Shaping a minibinder for a halobacterial peroxiredoxin

The binder covers a largely helical surface of a peroxiredoxin family protein from Halobacteria, along with neighboring loops and strands. Methionines, leucines and phenylalanines lie there among polar and charged side chains. The binder has 63 residues and meets this surface with its second and third helices and some loop residues. All structures and binding outcomes here are computed, not measured.

Target sequence: MDKIGIIVSNENPKSLAMAMNLGHTALASNIEVITYFTFDGLTHLMEGEKDLSAIEPLLDAGMPNPYDLLDQFVADGSDLVSTVACTTTLDMLEWEQEAMDDSVTTKFAGAATFLNEVDDADQVFTF

Starting binder: MEELIEKVRKELERNPYKLVAFPGVETEEELRKRVKANFELYVDVLGSEQSALQFMEFQLNLS

Predicted structure:
């Protein structure tokens, strides 16, 4: 397996946690990962504090914070990792690209660009 | 659940960086707690125990 796509479309930190678990497993195997944040999922890339209440039982069990995993994913991923902020969603919400956290957002693009980039992917996952 | 825990244990010995939910596990009790928590996360997101098991097997075998 050489390439996967991941779509994150909701604000639930559990969805991000699962996306990051898969993304890091793929990265550890030198698999290219394109992660596309759209709709409510775009909020994971925003600057500012995140609400972790939905995942406190997971944190209490010793599992890592998914936003820390996202930071590590981008920092360690180099050319293998893309985290794409959906430009259509930004336009609908009337948000500026500067509202996104530069340390975890590698690219701004719409669905057509994403589809072109995952055209040769082995699998695409939605969480 | 015992089969899943054994598979996770073996994979952590083979490649400790592959499963980011488990770094820092030092005891069998911690391992079992995290495997259960990780499985429950996958059930919540995927909607079934069967889908969660299939995904965990996929993740363990990813290369």
């Amino acid at each position: 397996m050489d390439k996967i796509g991941i779509i994150v479309s909701n604000e639930n930190p559990k969805s991000l946690a699962m996306a990051m678990n898969l993304g890091h497993t793929a990265l550890a195997s030198n698999i290219e990962v394109i992660t596309y944040f759209t709709f409510d999922g775009l909020t994971h890339l925003m600057e500012g504090e995140k609400d972790l209440s939905a995942i406190e039982p997971l944190l209490d069990a010793g599992m890592p914070n998914p936003y820390d995993l996202l930071d590590q994913f981008v920092a360690d991923g180099s050319d293998l990792v893309s985290t794409v902020a959906c430009t259509t969603t930004l336009d609908m919400l009337e948000w500026e690209q500067e509202a996104m956290d530069d340390s975890v957002t590698t690219k701004f693009a719409g669905a057509a660009t994403f589809l072109n980039e995952v055209d040769d992917a082995d699998q695409v996952f939605t969480f | 659940m015992e089969e899943l825990i054994e598979k996770v244990r073996k994979e952590l010995e083979r490649n400790p960086y592959k499963l980011v939910a488990f770094p820092g596990v030092e005891t069998e009790e911690e391992l079992r707690k995290r495997v259960k928590a990780n499985f429950e996360l996958y059930v919540d997101v995927l909607g079934s125990e069967q889908s969660a098991l299939q995904f965990m097997e996929f993740q363990l075998n990813l290369s």

Each design is made from, and compared with, the best binder so far, called the incumbent. Substitutions are always in the binder, and target residues are identified as such.

1. K33M changes a helix 2 lysine that rests against target A61. True or false: this design and the starting binder are predicted to bind about equally?

Result: True. Methionine keeps the same contact, which suggests that it needs no positive charge. The starting binder remains the incumbent.

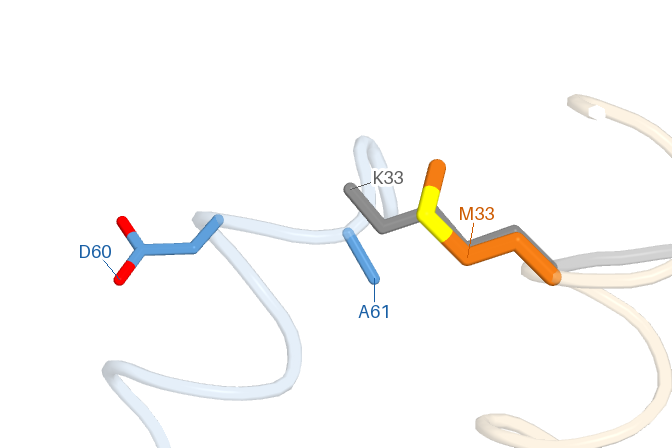
K33M beside target D60 and A61, with the old side chain gray, the new one orange and target residues blue. Here and below, any dashes link polar atoms that lie close in one sampled model; the text follows the consensus of the predictions, so the two can differ.

2. D44K replaces a helix 2 aspartate that forms a salt bridge with target K14. Does it hurt predicted binding?

Result: Yes, and it is dropped. K44 finds no lasting partner, and binder Y42 loses its hydrogen bond to target N21. Losing the attraction between opposite charges probably contributes.

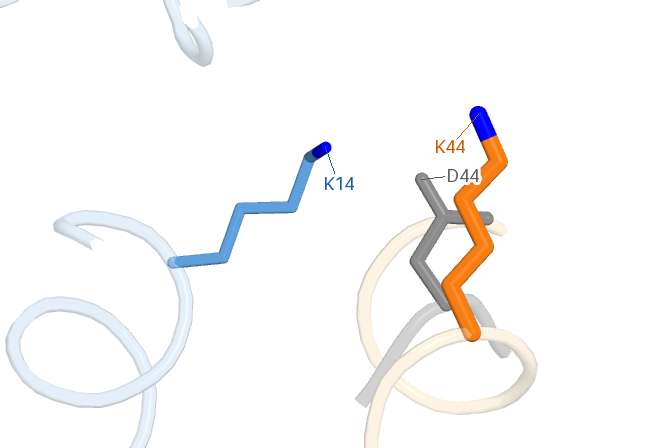
D44K beside target K14.

3. D44R puts arginine in place of that same partner of target K14. Is predicted binding up, down or flat?

Result: Down, so aspartate stays. Arginine brings a positive charge close to the target lysine, likely turning attraction into repulsion.

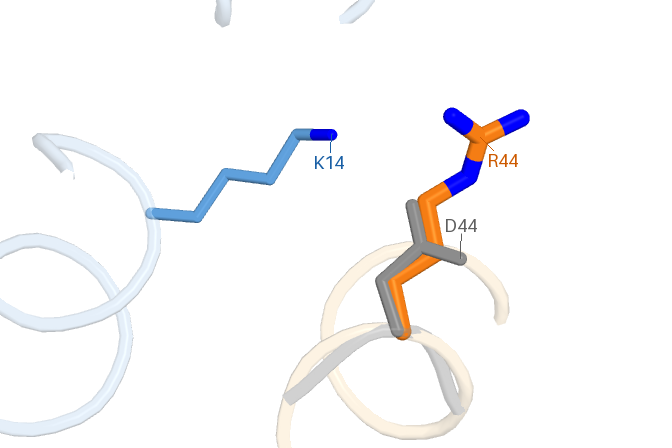
D44R beside target K14.

4. K33E reverses the charge of the lysine touching target A61. True or false: modelled binding stays about level?

Result: True, and the incumbent stands. Glutamate makes no stable target contact, so the contact at this position appears to contribute little.

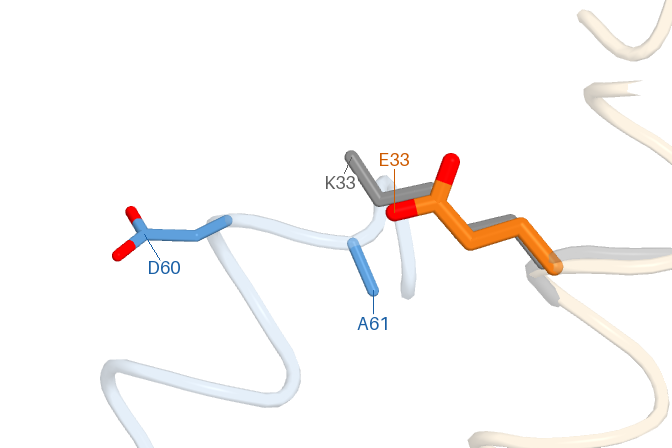
K33E with target D60 and A61.

5. A21E changes a loop alanine that only grazes target N21, M63 and P64. Does it hurt predicted binding?

Result: No, it helps, and this design becomes the incumbent. Glutamate lies against target N21 and binder P23 now meets target P64, although binder L41 leaves target A17. The longer side chain may seat the loop more snugly.

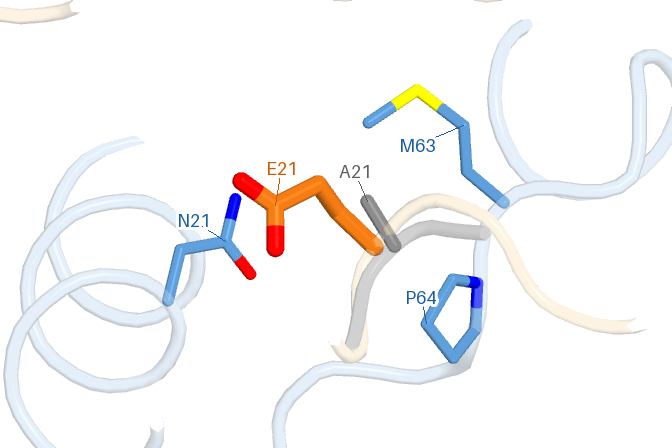
A21E near target N21, M63 and P64.

6. Y42M replaces a helix 2 tyrosine that leans on target M18 and hydrogen-bonds to target N21. Is computed binding up, down or flat?

Result: Down, so tyrosine stays. Methionine still touches target M18, as binder L41 now does, but it lacks tyrosine's hydroxyl. The missing hydrogen bond is a likely cost.

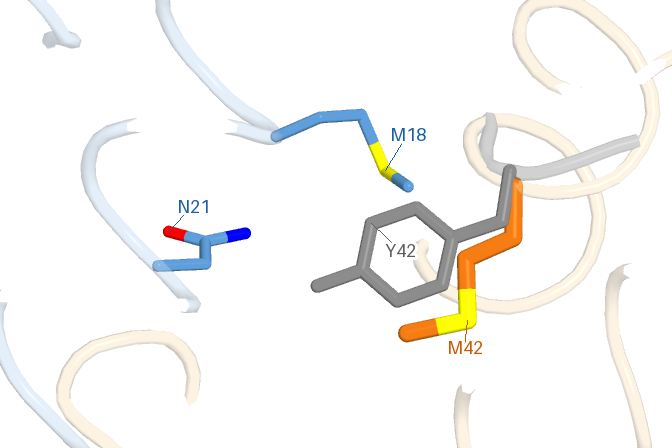
Y42M with target M18 and N21.

7. Q59I replaces a helix 3 glutamine that hydrogen-bonds to the backbone of target N21 and to target T25, against which it also rests. True or false: predicted binding matches the incumbent's?

Result: False; it is weaker, and the design is set aside. Isoleucine touches target N21, L22 and T25, but nonpolar contact apparently cannot make up for the amide's hydrogen bonds.

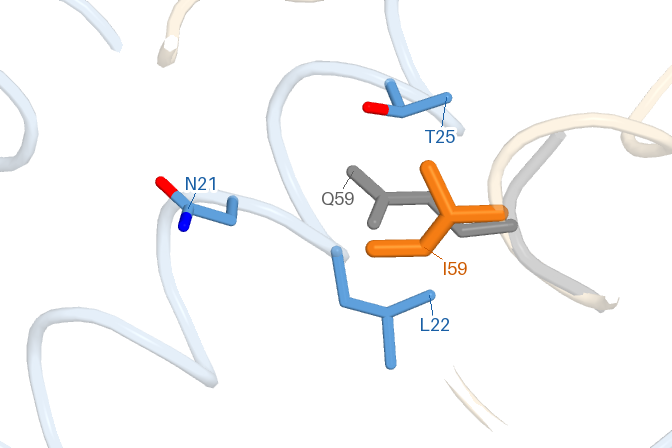
Q59I near target N21, L22 and T25.

8. D44E lengthens the acidic side chain paired with target K14. Does modelled binding suffer?

Result: No, it is essentially unchanged, and the incumbent keeps aspartate. Glutamate preserves the salt bridge and also lies along the target lysine. Together with D44K and D44R, this suggests that charge matters more than length here.

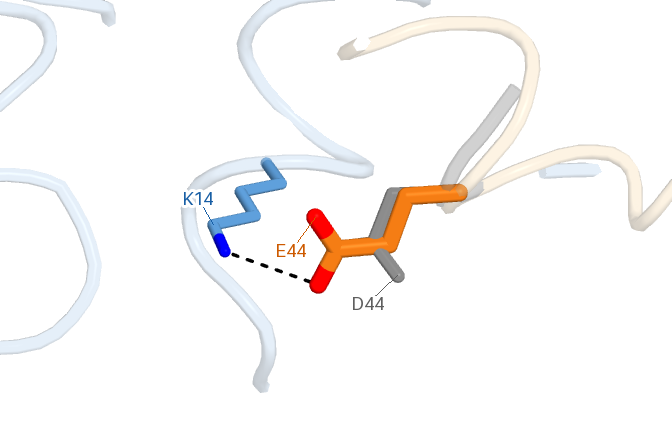
D44E beside target K14.

9. F55I changes a helix 3 phenylalanine nestled among target M18, L22, F125 and F127. Is predicted binding up, down or flat?

Result: Up, and F55I joins A21E in the incumbent. Isoleucine retains only target M18 and F125, while binder Q59 settles against target N21 and L22 and binder N38 leaves target M63. A smaller hydrophobic side chain may give Q59 more room, though the contacts do not establish the cause.

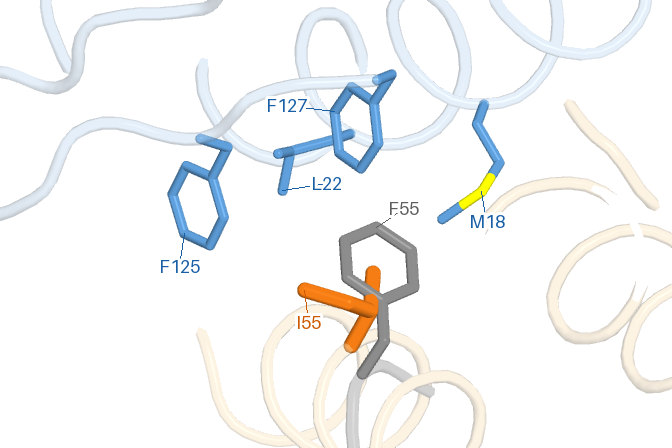
F55I among target M18, L22, F125 and F127.

10. N38A and Q59M come together. In the incumbent, N38 on helix 2 just brushes target N21, while Q59 touches target N21, L22 and T25 and retains its hydrogen bonds. True or false: predicted binding stays about the same?

Result: False; it is far weaker, and neither is kept. A38 grazes target M63, and M59 touches target L22 and T25 without hydrogen bonds. This design alone cannot separate their effects.

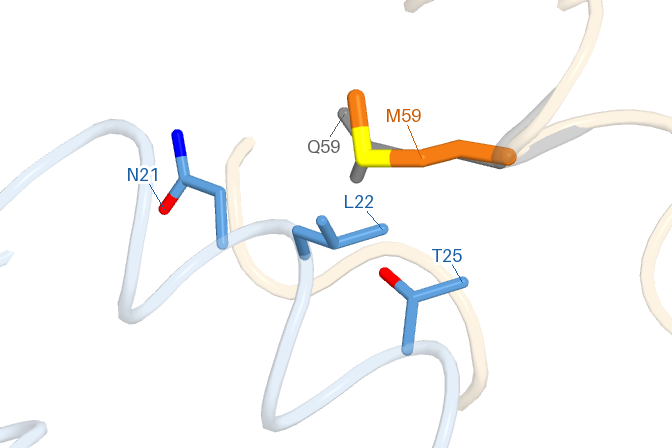
Q59M near target N21, L22 and T25.

11. N38A alone shortens the asparagine that lightly touches target N21. Does it hurt computed binding?

Result: Yes, greatly, so asparagine stays. Alanine scarcely reaches target M63. Binder R34 loses its hydrogen bond to the backbone of target G62, and binder Q59 sits less closely against target N21. Despite its slight direct contact, N38 may help position other interface residues.

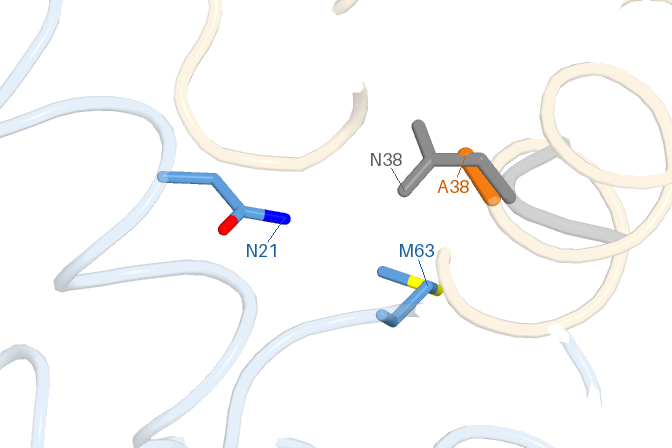
N38A with target N21 and M63.

12. E30Q changes a helix 2 residue with no regular target partner, while Q59M replaces the glutamine bonded to target N21 and T25. Is predicted binding up, down or flat?

Result: Far down, and both are dropped. Q30 also lacks a partner. M59 touches target N21, L22 and T25 without hydrogen bonds, and binder R34 loses its bond to target G62. Q59M is a suspect, but this pair does not isolate it.

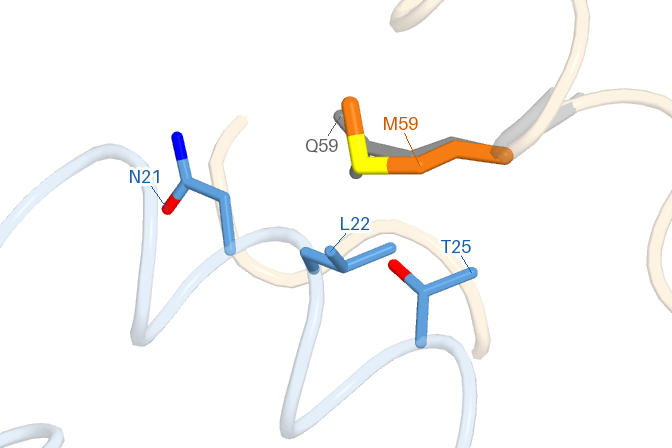
Q59M with target N21, L22 and T25.

13. E26K reverses a loop charge that has no stable target contact, and Q59M replaces the amide bonded to target N21 and T25. True or false: this design and the incumbent are expected to bind about equally?

Result: False; the design fares far worse and is discarded. K26 gains no partner, and M59 rests on target L22 and T25 without hydrogen bonds. Among other shifts, binder K18 loses target T25, while binder L62 gains a backbone hydrogen bond to target S29. The recurring Q59M is the likelier cause.

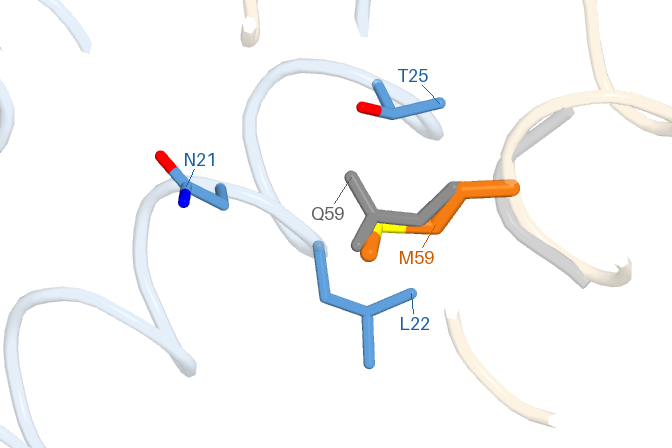
Q59M beside target N21, L22 and T25.

14. Q59M alone replaces the glutamine that touches target N21, L22 and T25. Does it hurt predicted binding?

Result: Yes, severely, and glutamine stays. Methionine touches the same residues but loses the hydrogen bonds, which points to those bonds as glutamine's main contribution. This substitution could by itself account for the losses in the pairs containing it.

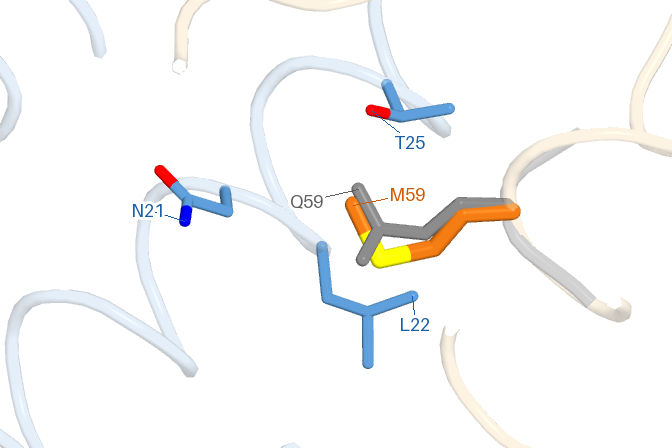
Q59M alongside target N21, L22 and T25.

15. L41E replaces a helix 2 leucine lying against target K14. Is modelled binding up, down or flat?

Result: Sharply down, so leucine stays. The design cannot be placed reliably on the target, leaving its contacts unknown. One possibility is that burying a charge near target A17, L58 and M63 costs more than attraction to the lysine repays.

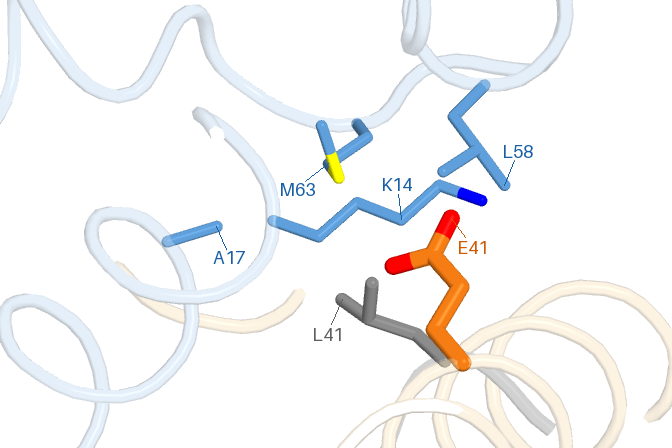
L41E overlaid on the incumbent's pose, with target K14, A17, L58 and M63.

16. E21R changes the loop glutamate resting against target N21. True or false: predicted binding is about equal to the incumbent's?

Result: False; it is much weaker, and glutamate stays. The binder's placement is too uncertain to assign contacts. Arginine's bulk or positive charge may suit this spot poorly.

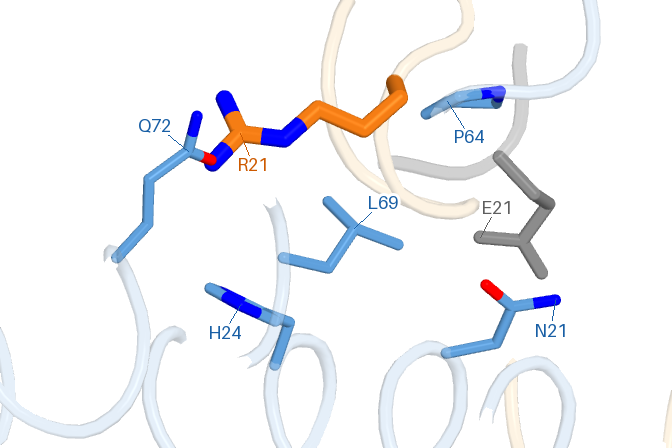
E21R overlaid on the incumbent's pose, with target N21, H24, P64, L69 and Q72.

17. Y42V replaces the tyrosine that touches target M18 and hydrogen-bonds to target N21. Does computed binding suffer?

Result: Yes, greatly, and the incumbent stands. Valine keeps target M18 but loses the hydrogen bond, while binder V45 leaves target S15 and binder Q59 loosens against target N21. As with Y42M, hydrophobic contact seems insufficient without tyrosine's reach and hydroxyl.

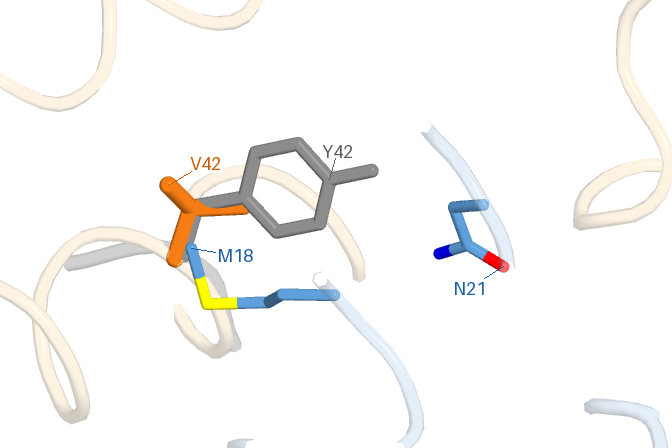
Y42V with target M18 and N21.

18. P23K replaces a loop proline touching target P64, and E26K replaces a nearby glutamate with no lasting target contact. Is predicted binding up, down or flat?

Result: Up, and both enter the incumbent. Neither lysine holds a target contact, but binder K33 regains target A61 and binder N38 regains target M63, while binder Q59 fits less closely against target N21. The contacts do not clearly explain the gain. Altered loop shape or charge may help, and neither substitution can be credited alone.

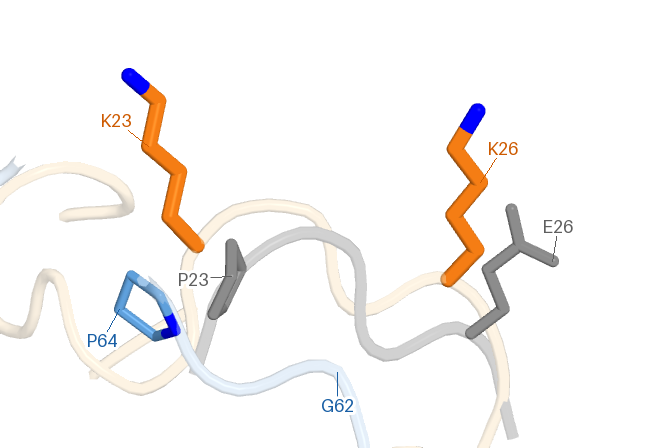
P23K and E26K with target G62 and P64.

19. Q59I is made in this new incumbent, where glutamine touches target L22 and T25 and hydrogen-bonds to target T25 and the backbone of target N21. True or false: predicted binding stays about level?

Result: False; it is far weaker, so glutamine stays. Isoleucine keeps target L22 and T25 but cannot supply the hydrogen bonds, again the probable cause. Binder I55 also trades target M18 for F127, and binder L62 leaves target I31.

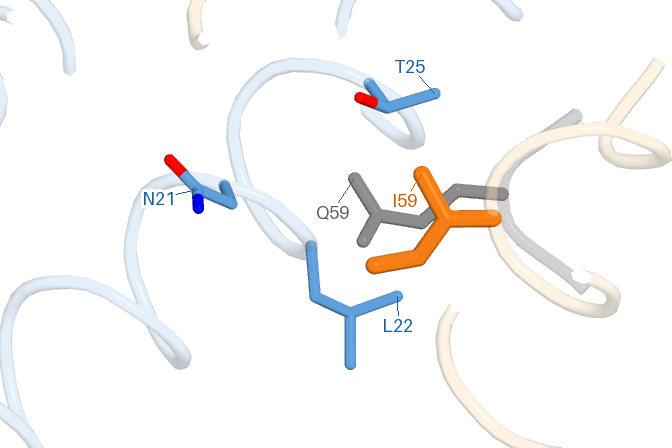
Q59I beside target N21, L22 and T25.

The best overall is design 18, carrying A21E, P23K, E26K and F55I. It is predicted to bind far better than the starting binder, and its interface is modelled with confidence.

Final binder: MEELIEKVRKELERNPYKLVEFKGVKTEEELRKRVKANFELYVDVLGSEQSALQIMEFQLNLS

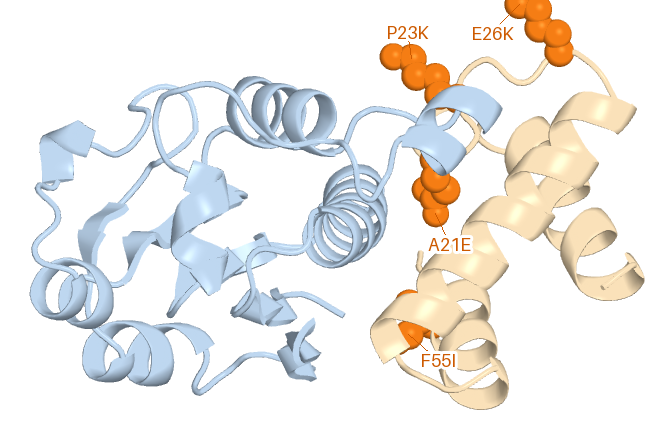
The final complex, with the target pale blue, the binder pale orange and side chains that differ from the start as orange spheres.

What does this target want from a binder? The predictions favor hydrogen bonds around target N21 and T25, supplied by asparagine at binder position 38, tyrosine at 42 and glutamine at 59, with glutamate at 21 alongside. Near target K14, they favor leucine at 41 and either aspartate or glutamate at 44.

Against the hydrophobic patch around target M18 and F125, isoleucine is preferred to phenylalanine at binder position 55. Binder V20, V45, L46, F58 and L62 add nonpolar contacts, though none is varied here. Lysines at 23 and 26 are favored as a pair, and position 33 tolerates lysine, methionine or glutamate.

The predictions argue against positive charge at binder positions 21 and 44, glutamate at 41, and nonpolar replacements at 38, 42 and 59, even when the new side chain still touches the same target residues.